User: What is the target, and where does the antibody sit on it?

Model: The target is a lipoyl domain-containing protein from Actinomadura, possibly just one domain of it. The modelled site spans several strands and loops, mixing hydrophobic and charged side chains.

User: Here are the sequences, numbered sequentially along each chain.

Target: MESALVPLVVPQLGTAMDEVAVSRWLVQVGDAVRRGDPVVEIEAAKATSELEAPVDGVVTAIHVAEDAEIEVGQLLAEFEDRS

Starting Fv, VH and VL: VH: QVQLVQSGAEVKKPGSSVKVSCKASGGTSDYSVIGWVRQAPGQGLEWVGSVFPTYNAINYARKFQGRVTITADKSSNIAYMELTSLRFEDTAVYYCARSDLDFKRTGGGSGGHRMEVWGQGTTVTVSS VL: QSALTQPPSASGSPGQSVTISCTGTYNTIGRFDFVSWYQQHAGKVPKLMIFEVSKRPSGVPDRFSGSKSGNTASLTVSGLQAEDEADYYCSSKDVDINEQVFGGGTKLTVL

Folding the sequences together gives this model.
């Protein structure tokens, strides 16, 4: 028995990636998720985007606090795959 | 058949602390969340916090942050809630309740939304 | 103040249907399906009647049903019986603060 850890990283959201931040986490460590569930809101240039769970599973780590500035490729969270 | 058995009633003075235990018996799951809910006399239900022992995930209602400590001992199947700096308004019945995670549902999940098994309650009275 | 708003009371006669509302926000009710309903008889522990908006735990009769529209969830009790007289609480997760929240409760009286 083993579970793969799957990362959620900041994707390319557009051409201007200055001042991108985590606006709000919609989940916490220990939450069950389905692939496609919104898990975090990212704010860039006054617009909000949702990032989605990459797998069916459980949130095992959240690495970035709300309001923290972030950049493309930065690790935001990890999930235990339970599909 | 899962049961939750809580420690007995407590009478406390203002400024003191209380620690309530909640023992699960009759079955265990690695995906169980223990929630703590209180009810003051004549009042509604109020969430205090929760623990998910498998991931050591502990969450508190902001109202209690700084005064509550929730822990669990997975080897004994006992969860604890300690409330410090007690006030008269902390007089309530304190319940533990168990939710099991379900990985087949849709939408974002919380371990506390399905409190299916409840302890008998622990009455905490704060009086001078 | 409760994060979820319920009417303080509701009533119906035996055999009728009664609907109890639970109003919140996009982040407490509308966004996700985390609504649960608990029944509490006087002096007893709460009992889960509905979870995930409309699902019934094993052993709960199908005359208890749940739904939501927008930011309002509803519990409907059909075929009212005397034993349905109790307090009813809605609950959900507030995803803005990641806390479980309860409504203020509705006292259901069977006339």
């Amino acid at each position: 028995m083993e579970s793969a850890l799957v990362p959620l990283v900041v994707p390319q959201l557009g051409t201007a990636m200055d001042e991108v931040a985590v606006s709000r986490w919609l989940v916490q460590v220990g939450d069950a998720v389905r692939r496609g569930d919104p898990v975090v809101e990212i704010e860039a240039a006054k617009a909000t985007s949702e990032l989605e769970a990459p797998v069916d599973g459980v949130v095992t780590a959240i690495h970035v606090a709300e309001d923290a500035e972030i950049e493309v490729g930065q690790l935001l969270a990890e999930f235990e795959d339970r599909s | 058949q899962v049961q939750l058995v809580q420690s007995g009633a407590e009478v406390k003075k203002p400024g003191s602390s209380v620690k309530v235990s909640c023992k699960a018996s009759g079955g265990t799951s690695d995906y169980s969340v223990i929630g703590w809910v209180r009810q003051a006399p004549g009042q509604g239900l109020e969430w205090v916090g929760s623990v998910f022992p498998t991931y050591n995930a502990i969450n508190y209602a902001r109202k209690f942050q700084g005064r509550v400590t929730i822990t669990a001992d997975k080897s004994s199947n006992i969860a604890y809630m300690e409330l410090t700096s007690l006030r008269f308004e902390d007089t309530a019945v304190y319940y533990c309740a168990r939710s099991d995670l379900d990985f087949k549902r849709t939408g974002g999940g919380s371990g506390g939304h399905r409190m299916e098994v409840w302890g008998q309650g622990t009455t905490v009275t704060v009086s001078s | 103040q409760s994060a979820l708003t319920q009417p303080p009371s509701a009533s119906g006669s035996p055999g009728q249907s009664v609907t109890i509302s639970c109003t919140g926000t996009y982040n407490t009710i509308g966004r996700f399906d985390f609504v649960s309903w608990y029944q509490q008889h006087a002096g007893k522990v709460p009992k889960l009647m509905i979870f995930e908006v409309s699902k019934r735990p094993s052993g709960v009769p199908d005359r208890f049903s749940g739904s939501k529209s927008g930011n309002t969830a509803s519990l409907t009790v059909s075929g009212l019986q005397a034993e349905d007289e109790a307090d009813y609480y809605c609950s959900s997760k507030d995803v803005d603060i990641n806390e479980q929240v309860f409504g203020g409760g509705t006292k259901l009286t069977v006339l």

How are mutations judged?

Model: Each round compares one mutation with the reference, the best design so far. All structures and outcomes are model predictions, untested by experiment.

User: What does VL F32W do?

Model: It is predicted to bind far worse. Phe32 in CDR-L1 packs against target Pro38. Tryptophan may be too bulky here, but the variant has no reliable pose to confirm that.

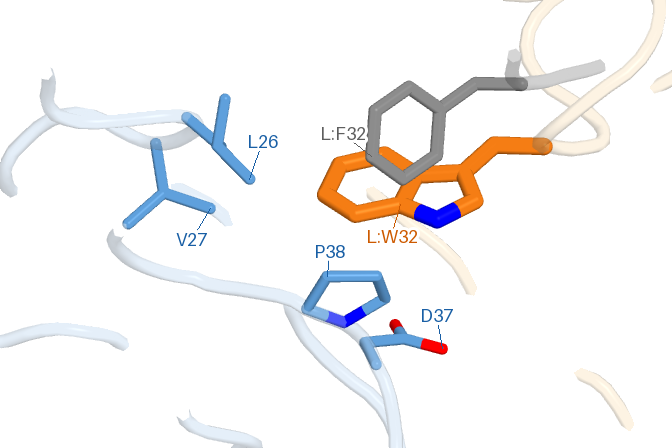
VL F32W near target Leu26, Val27, Asp37 and Pro38, with the old side chain gray, the new one orange and target residues blue. Throughout, dashed lines are the polar contacts of just the one model drawn; some don't hold up in repeat predictions, and the text doesn't count them.

User: And VH A57W?

Model: The modelled interface deteriorates sharply. Ala57 in CDR-H2 rests against target Val29, probably with little room for a large ring, though the variant cannot be placed with confidence.

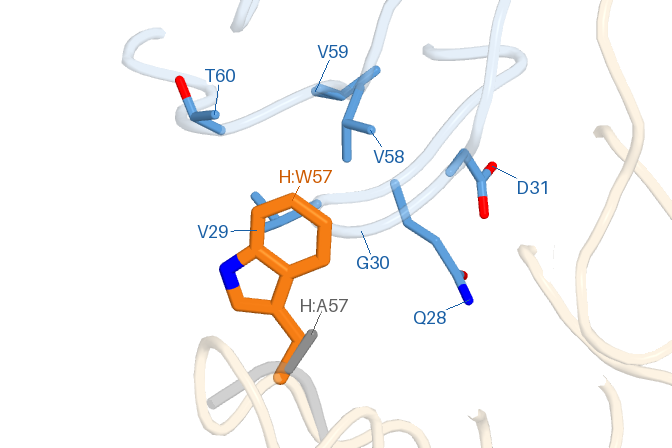
VH A57W laid onto the earlier pose, near target Val29, Gly30 and Val58.

User: What about VH N59Q?

Model: It is expected to hurt. Asn59 in CDR-H2 only grazes target Gln28. Glutamine lengthens the amide side chain, but its pose is uncertain and the contacts offer no explanation.

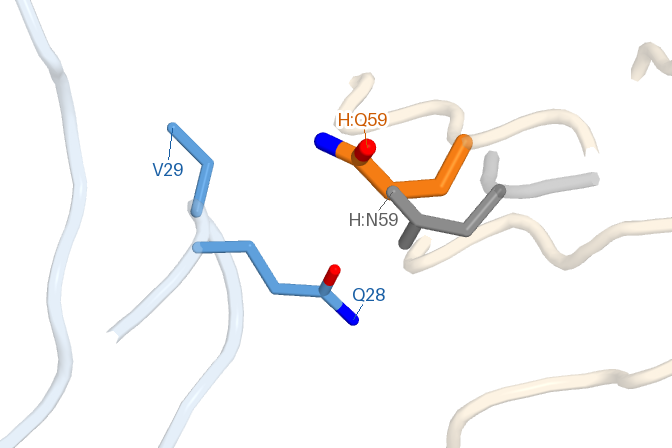
VH N59Q beside target Gln28 and Val29.

User: How does VL N98L fare?

Model: It is predicted to bind better and becomes the reference. Asn98 in CDR-L3 hydrogen-bonds to the backbone of target Trp25 and packs against Gln28. Leucine gives up that bond but lies along Leu26, Val27 and Gln28. Covering this largely hydrophobic stretch seems worth more than an exposed hydrogen bond, for which water competes.

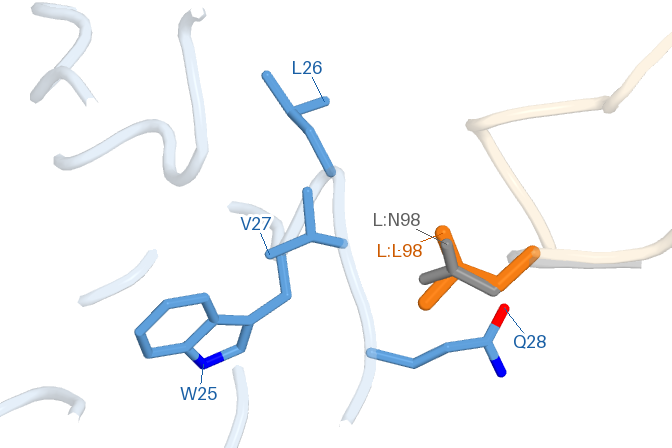
VL N98L alongside target Trp25, Leu26, Val27 and Gln28.

User: And VL L98F at the same position?

Model: That is predicted to diminish binding, so leucine stays. Phenylalanine keeps the same partners and adds target Trp25, but VH Asn59 loses its packing against Gln28. The larger ring may disturb its surroundings: touching more residues need not mean fitting better.

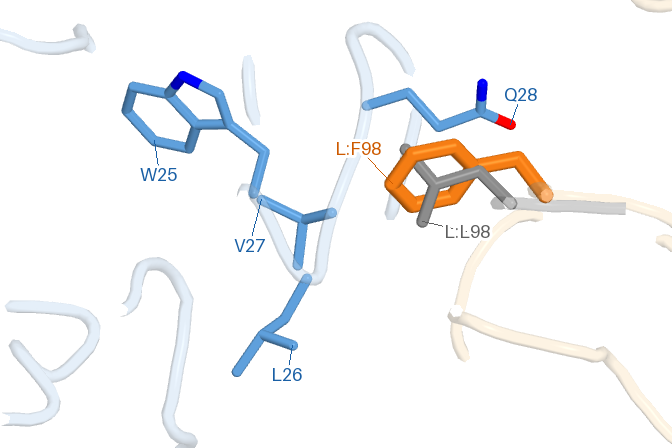
VL L98F with target Trp25, Leu26, Val27 and Gln28.

User: What happens with VH G108N?

Model: Predicted binding is about the same, and glycine is kept. The backbone of Gly108 in CDR-H3 hydrogen-bonds to target Asp37, whereas asparagine makes no lasting contact. That bond appears dispensable.

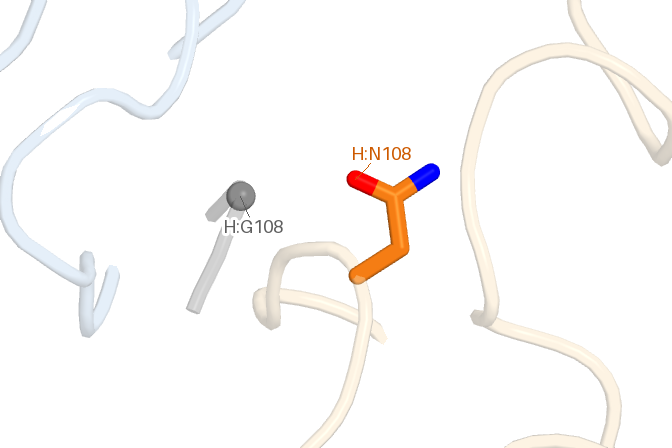
VH G108N, with the old binder laid onto the new pose and no target residue close enough to draw.

User: What about VL R31L?

Model: The modelled interface deteriorates. Arg31 in CDR-L1 packs against target Leu26 and forms salt bridges with Glu41 and Glu50, despite lying near the like-charged Arg24. Leucine holds none of these contacts, suggesting that reach and positive charge outweigh any repulsion.

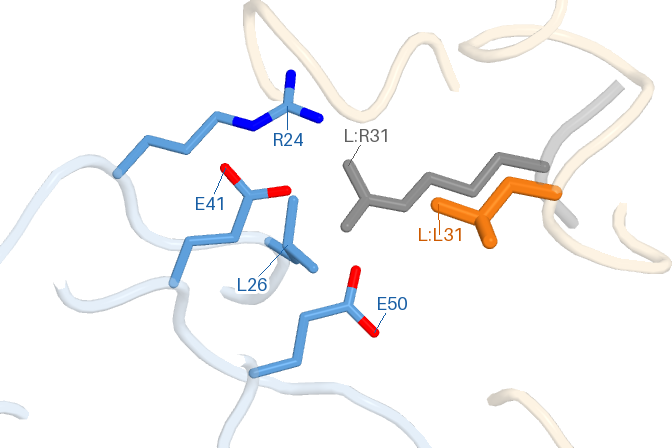
VL R31L among target Arg24, Leu26, Glu41 and Glu50.

User: And VH S110P?

Model: It is predicted to boost binding and joins VL Leu98 in the reference. Ser110 in CDR-H3 only brushes target Ala32, while proline packs against Val27 and Asp37. VH Gly111 also gains a backbone-to-backbone hydrogen bond with Ala32, and VL Lys93 bonds to the backbone of Leu26. Proline restricts backbone motion, so it may settle this glycine-rich loop into a useful shape.

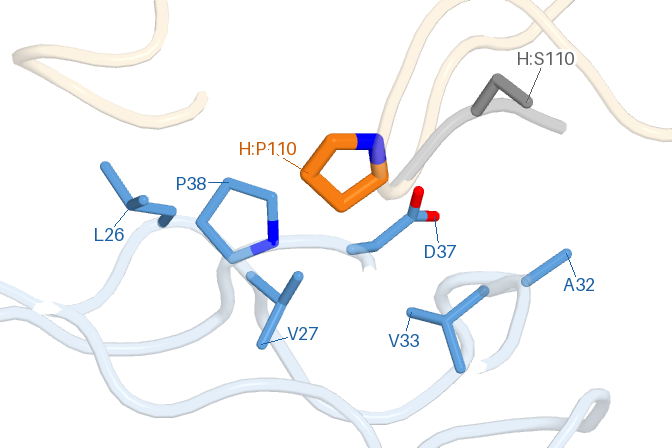
VH S110P near target Val27, Ala32 and Asp37, with the old binder laid onto the new pose.

User: What does VH P110N do?

Model: It is predicted to bind worse, so proline remains. Asparagine has no stable target contact. The new bonds from VH Gly111 and VL Lys93 vanish, and VH Gly109 pairs with target Ala32 instead, as in the starting design. This reversal supports the idea that proline organizes the loop.

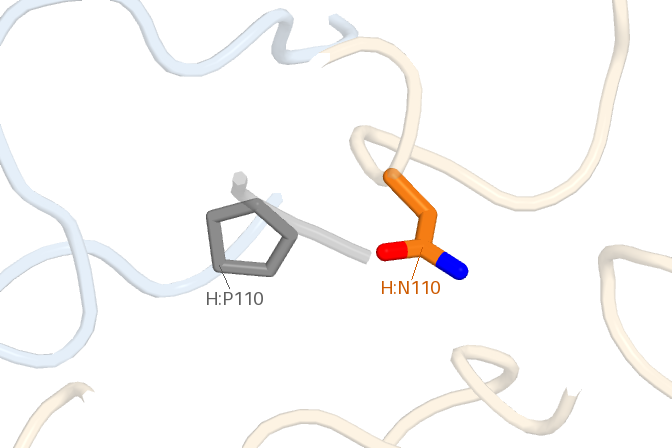
VH P110N, with the old binder laid onto the new pose and no target residue near enough to show.

User: How about VH F52L?

Model: The modelled interface improves, and the mutation is carried forward. Both side chains at this CDR-H2 position pack against target Gly30, but with leucine, VH Leu101 also reaches target Val58. The smaller side chain may let its neighbour settle closer.

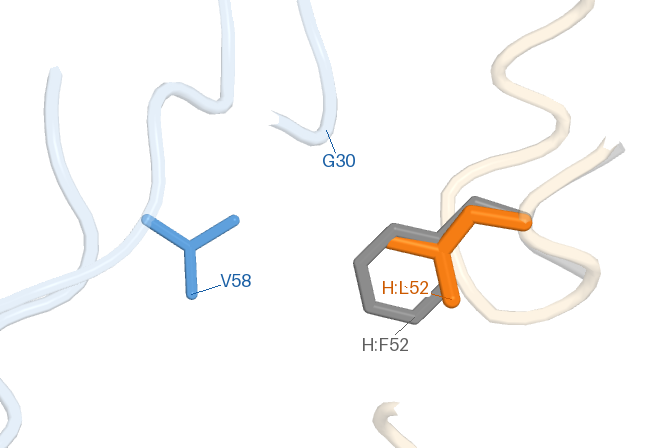
VH F52L near target Gly30 and Val58.

User: And VL D96E?

Model: Predicted binding hardly changes, so aspartate stays. Asp96 in CDR-L3 forms a salt bridge with target Arg24. The longer glutamate only skims that arginine, and VL Asn27 loses its hydrogen bond to it too. Neither interaction seems to contribute much.

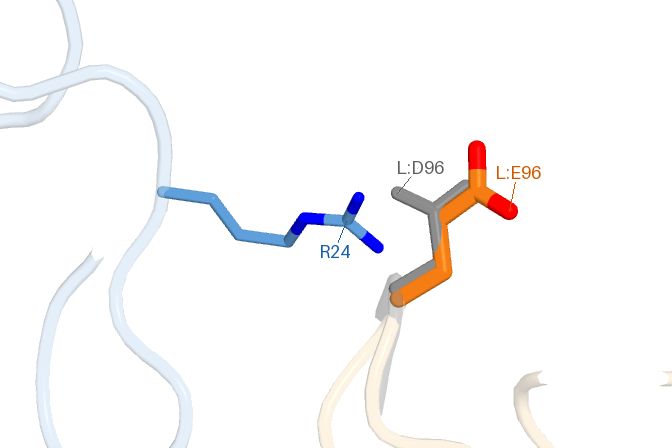
VL D96E beside target Arg24.

User: What about VL F32I?

Model: It is expected to hurt. Isoleucine loses the packing on target Pro38. Elsewhere, VH Pro110 trades target Asp37 for Leu26 and VH Tyr55 gains packing on Glu80, while VL Asn27 and Lys93 lose hydrogen bonds. Hydrophobicity alone seems insufficient, perhaps because a flat ring fits against proline better than a branched chain.

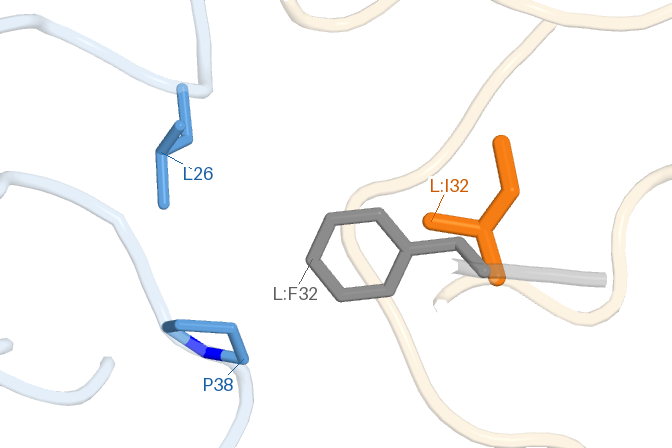
VL F32I near target Leu26 and Pro38.

User: And VL R31K?

Model: The prediction is essentially level, and arginine is retained. Lysine keeps the packing on target Leu26 and the salt bridge with Glu50, dropping both the Glu41 bridge and the close approach to Arg24. Set beside the leucine result, this suggests that either long, positive side chain serves.

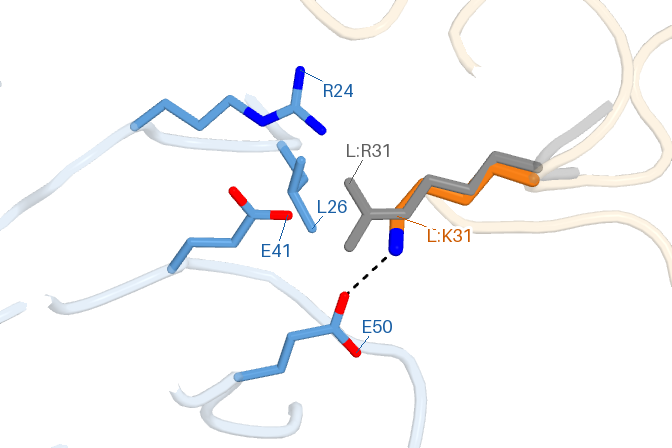
VL R31K with target Arg24, Leu26, Glu41 and Glu50.

User: What does VH K104H do?

Model: It has no clear effect on predicted binding and is not adopted. In the current reference, Lys104 in CDR-H3 makes only glancing contact with target Arg34, and histidine does likewise, so little is at stake.

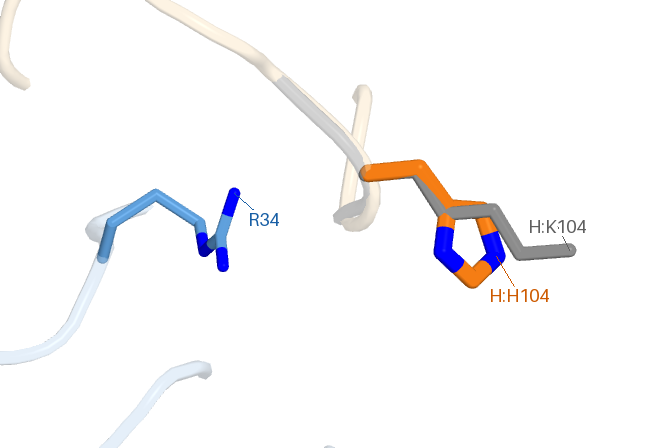
VH K104H beside target Arg34.

User: How does VH Y55D fare?

Model: It is predicted to diminish binding. Tyr55 in CDR-H2 packs against target Val58 and Thr60 and hydrogen-bonds to Glu80. Aspartate loses all this and puts a negative charge near Glu80, while VH Leu101 comes off Val58. New contacts from VH Asn59, VH Phe103 and VL Leu98 apparently cannot compensate.

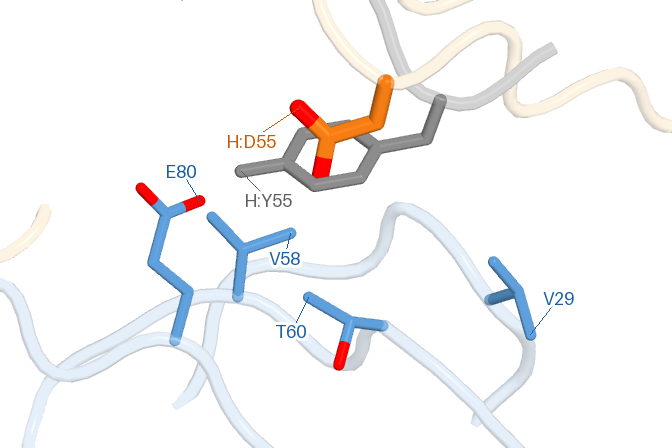
VH Y55D near target Val58, Thr60 and Glu80.

User: And VH L101F?

Model: This variant is predicted to bind much worse. Leu101 in CDR-H3 packs against target Ala32 and Val58. Crowding by the ring is plausible, but remains a guess without a dependable pose.

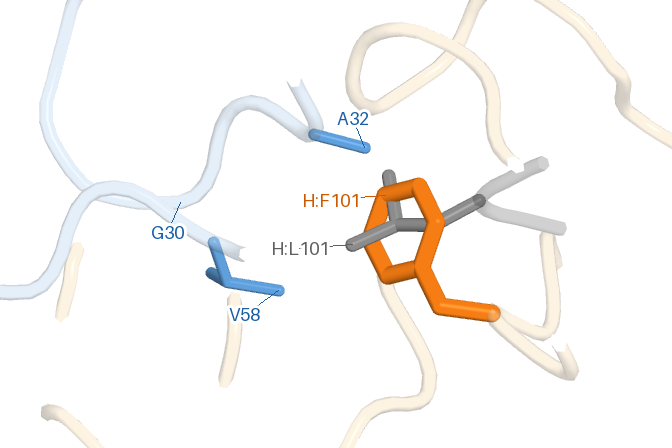
VH L101F among target Gly30, Ala32 and Val58.

User: What about VL F32D?

Model: The modelled interface deteriorates severely. Aspartate abandons target Pro38, and hydrogen bonds from VH Tyr31, VH Gly111 and VL Asn27 disappear, although a few contacts form elsewhere. A small, charged group seems poorly suited to covering a nonpolar proline ring.

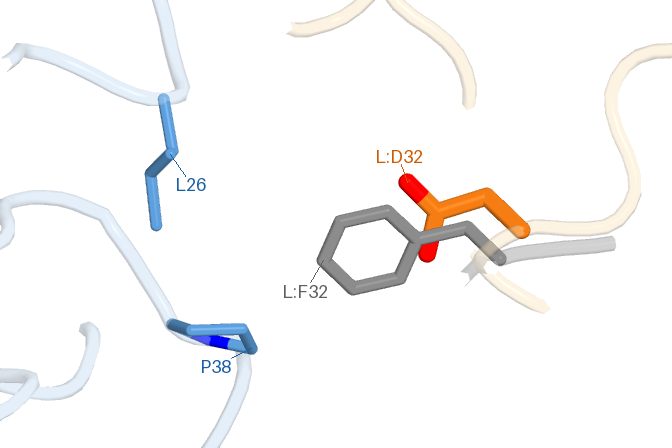
VL F32D near target Leu26 and Pro38.

User: And VL D96R?

Model: Predicted binding is about unchanged, so the reference stands. Arginine gives up the salt bridge and scarcely meets target Arg24. Since even charge reversal is tolerated, the side chain can probably turn away into solvent.

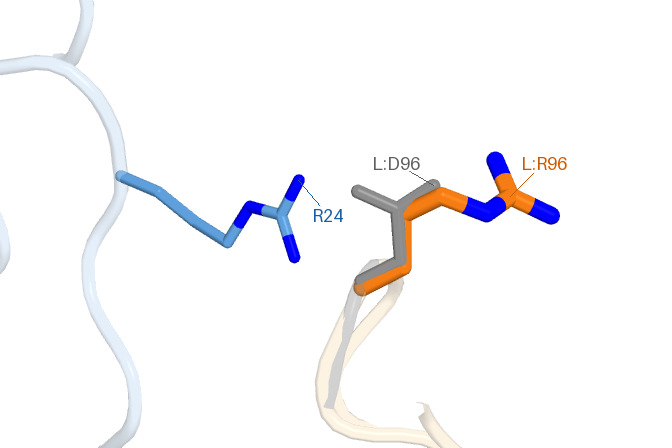
VL D96R beside target Arg24.

User: Which design is best overall?

Model: The one combining VL N98L, VH S110P and VH F52L. It is predicted to bind far better than the start, with a confidently modelled interface.

Final Fv: VH: QVQLVQSGAEVKKPGSSVKVSCKASGGTSDYSVIGWVRQAPGQGLEWVGSVLPTYNAINYARKFQGRVTITADKSSNIAYMELTSLRFEDTAVYYCARSDLDFKRTGGGPGGHRMEVWGQGTTVTVSS VL: QSALTQPPSASGSPGQSVTISCTGTYNTIGRFDFVSWYQQHAGKVPKLMIFEVSKRPSGVPDRFSGSKSGNTASLTVSGLQAEDEADYYCSSKDVDILEQVFGGGTKLTVL

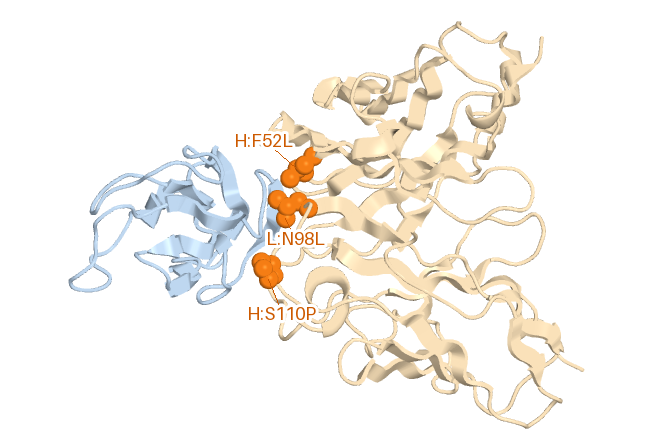
The final complex, with the target pale blue, the binder pale orange and side chains that differ from the start as orange spheres.

User: What does this target want from a binder?

Model: The predictions favor closely fitted nonpolar contacts. Leucine suits VL 98 along target Leu26 to Gln28, VH 52 against Gly30, and VH 101 against Ala32 and Val58. Proline at VH 110 packs on Val27 and Asp37 and appears to shape CDR-H3. Phenylalanine at VL 32, against Pro38, beats every replacement tried, and tyrosine suits VH 55 by Val58, Thr60 and Glu80. VL 31 does best with a long, positive side chain reaching Glu50, while VL 96, VH 104 and VH 108 tolerate the changes tried.

The predictions argue against larger aromatic side chains at VL 32, VL 98, VH 57 and VH 101, glutamine at VH 59, and aspartate in place of the rings at VL 32 and VH 55.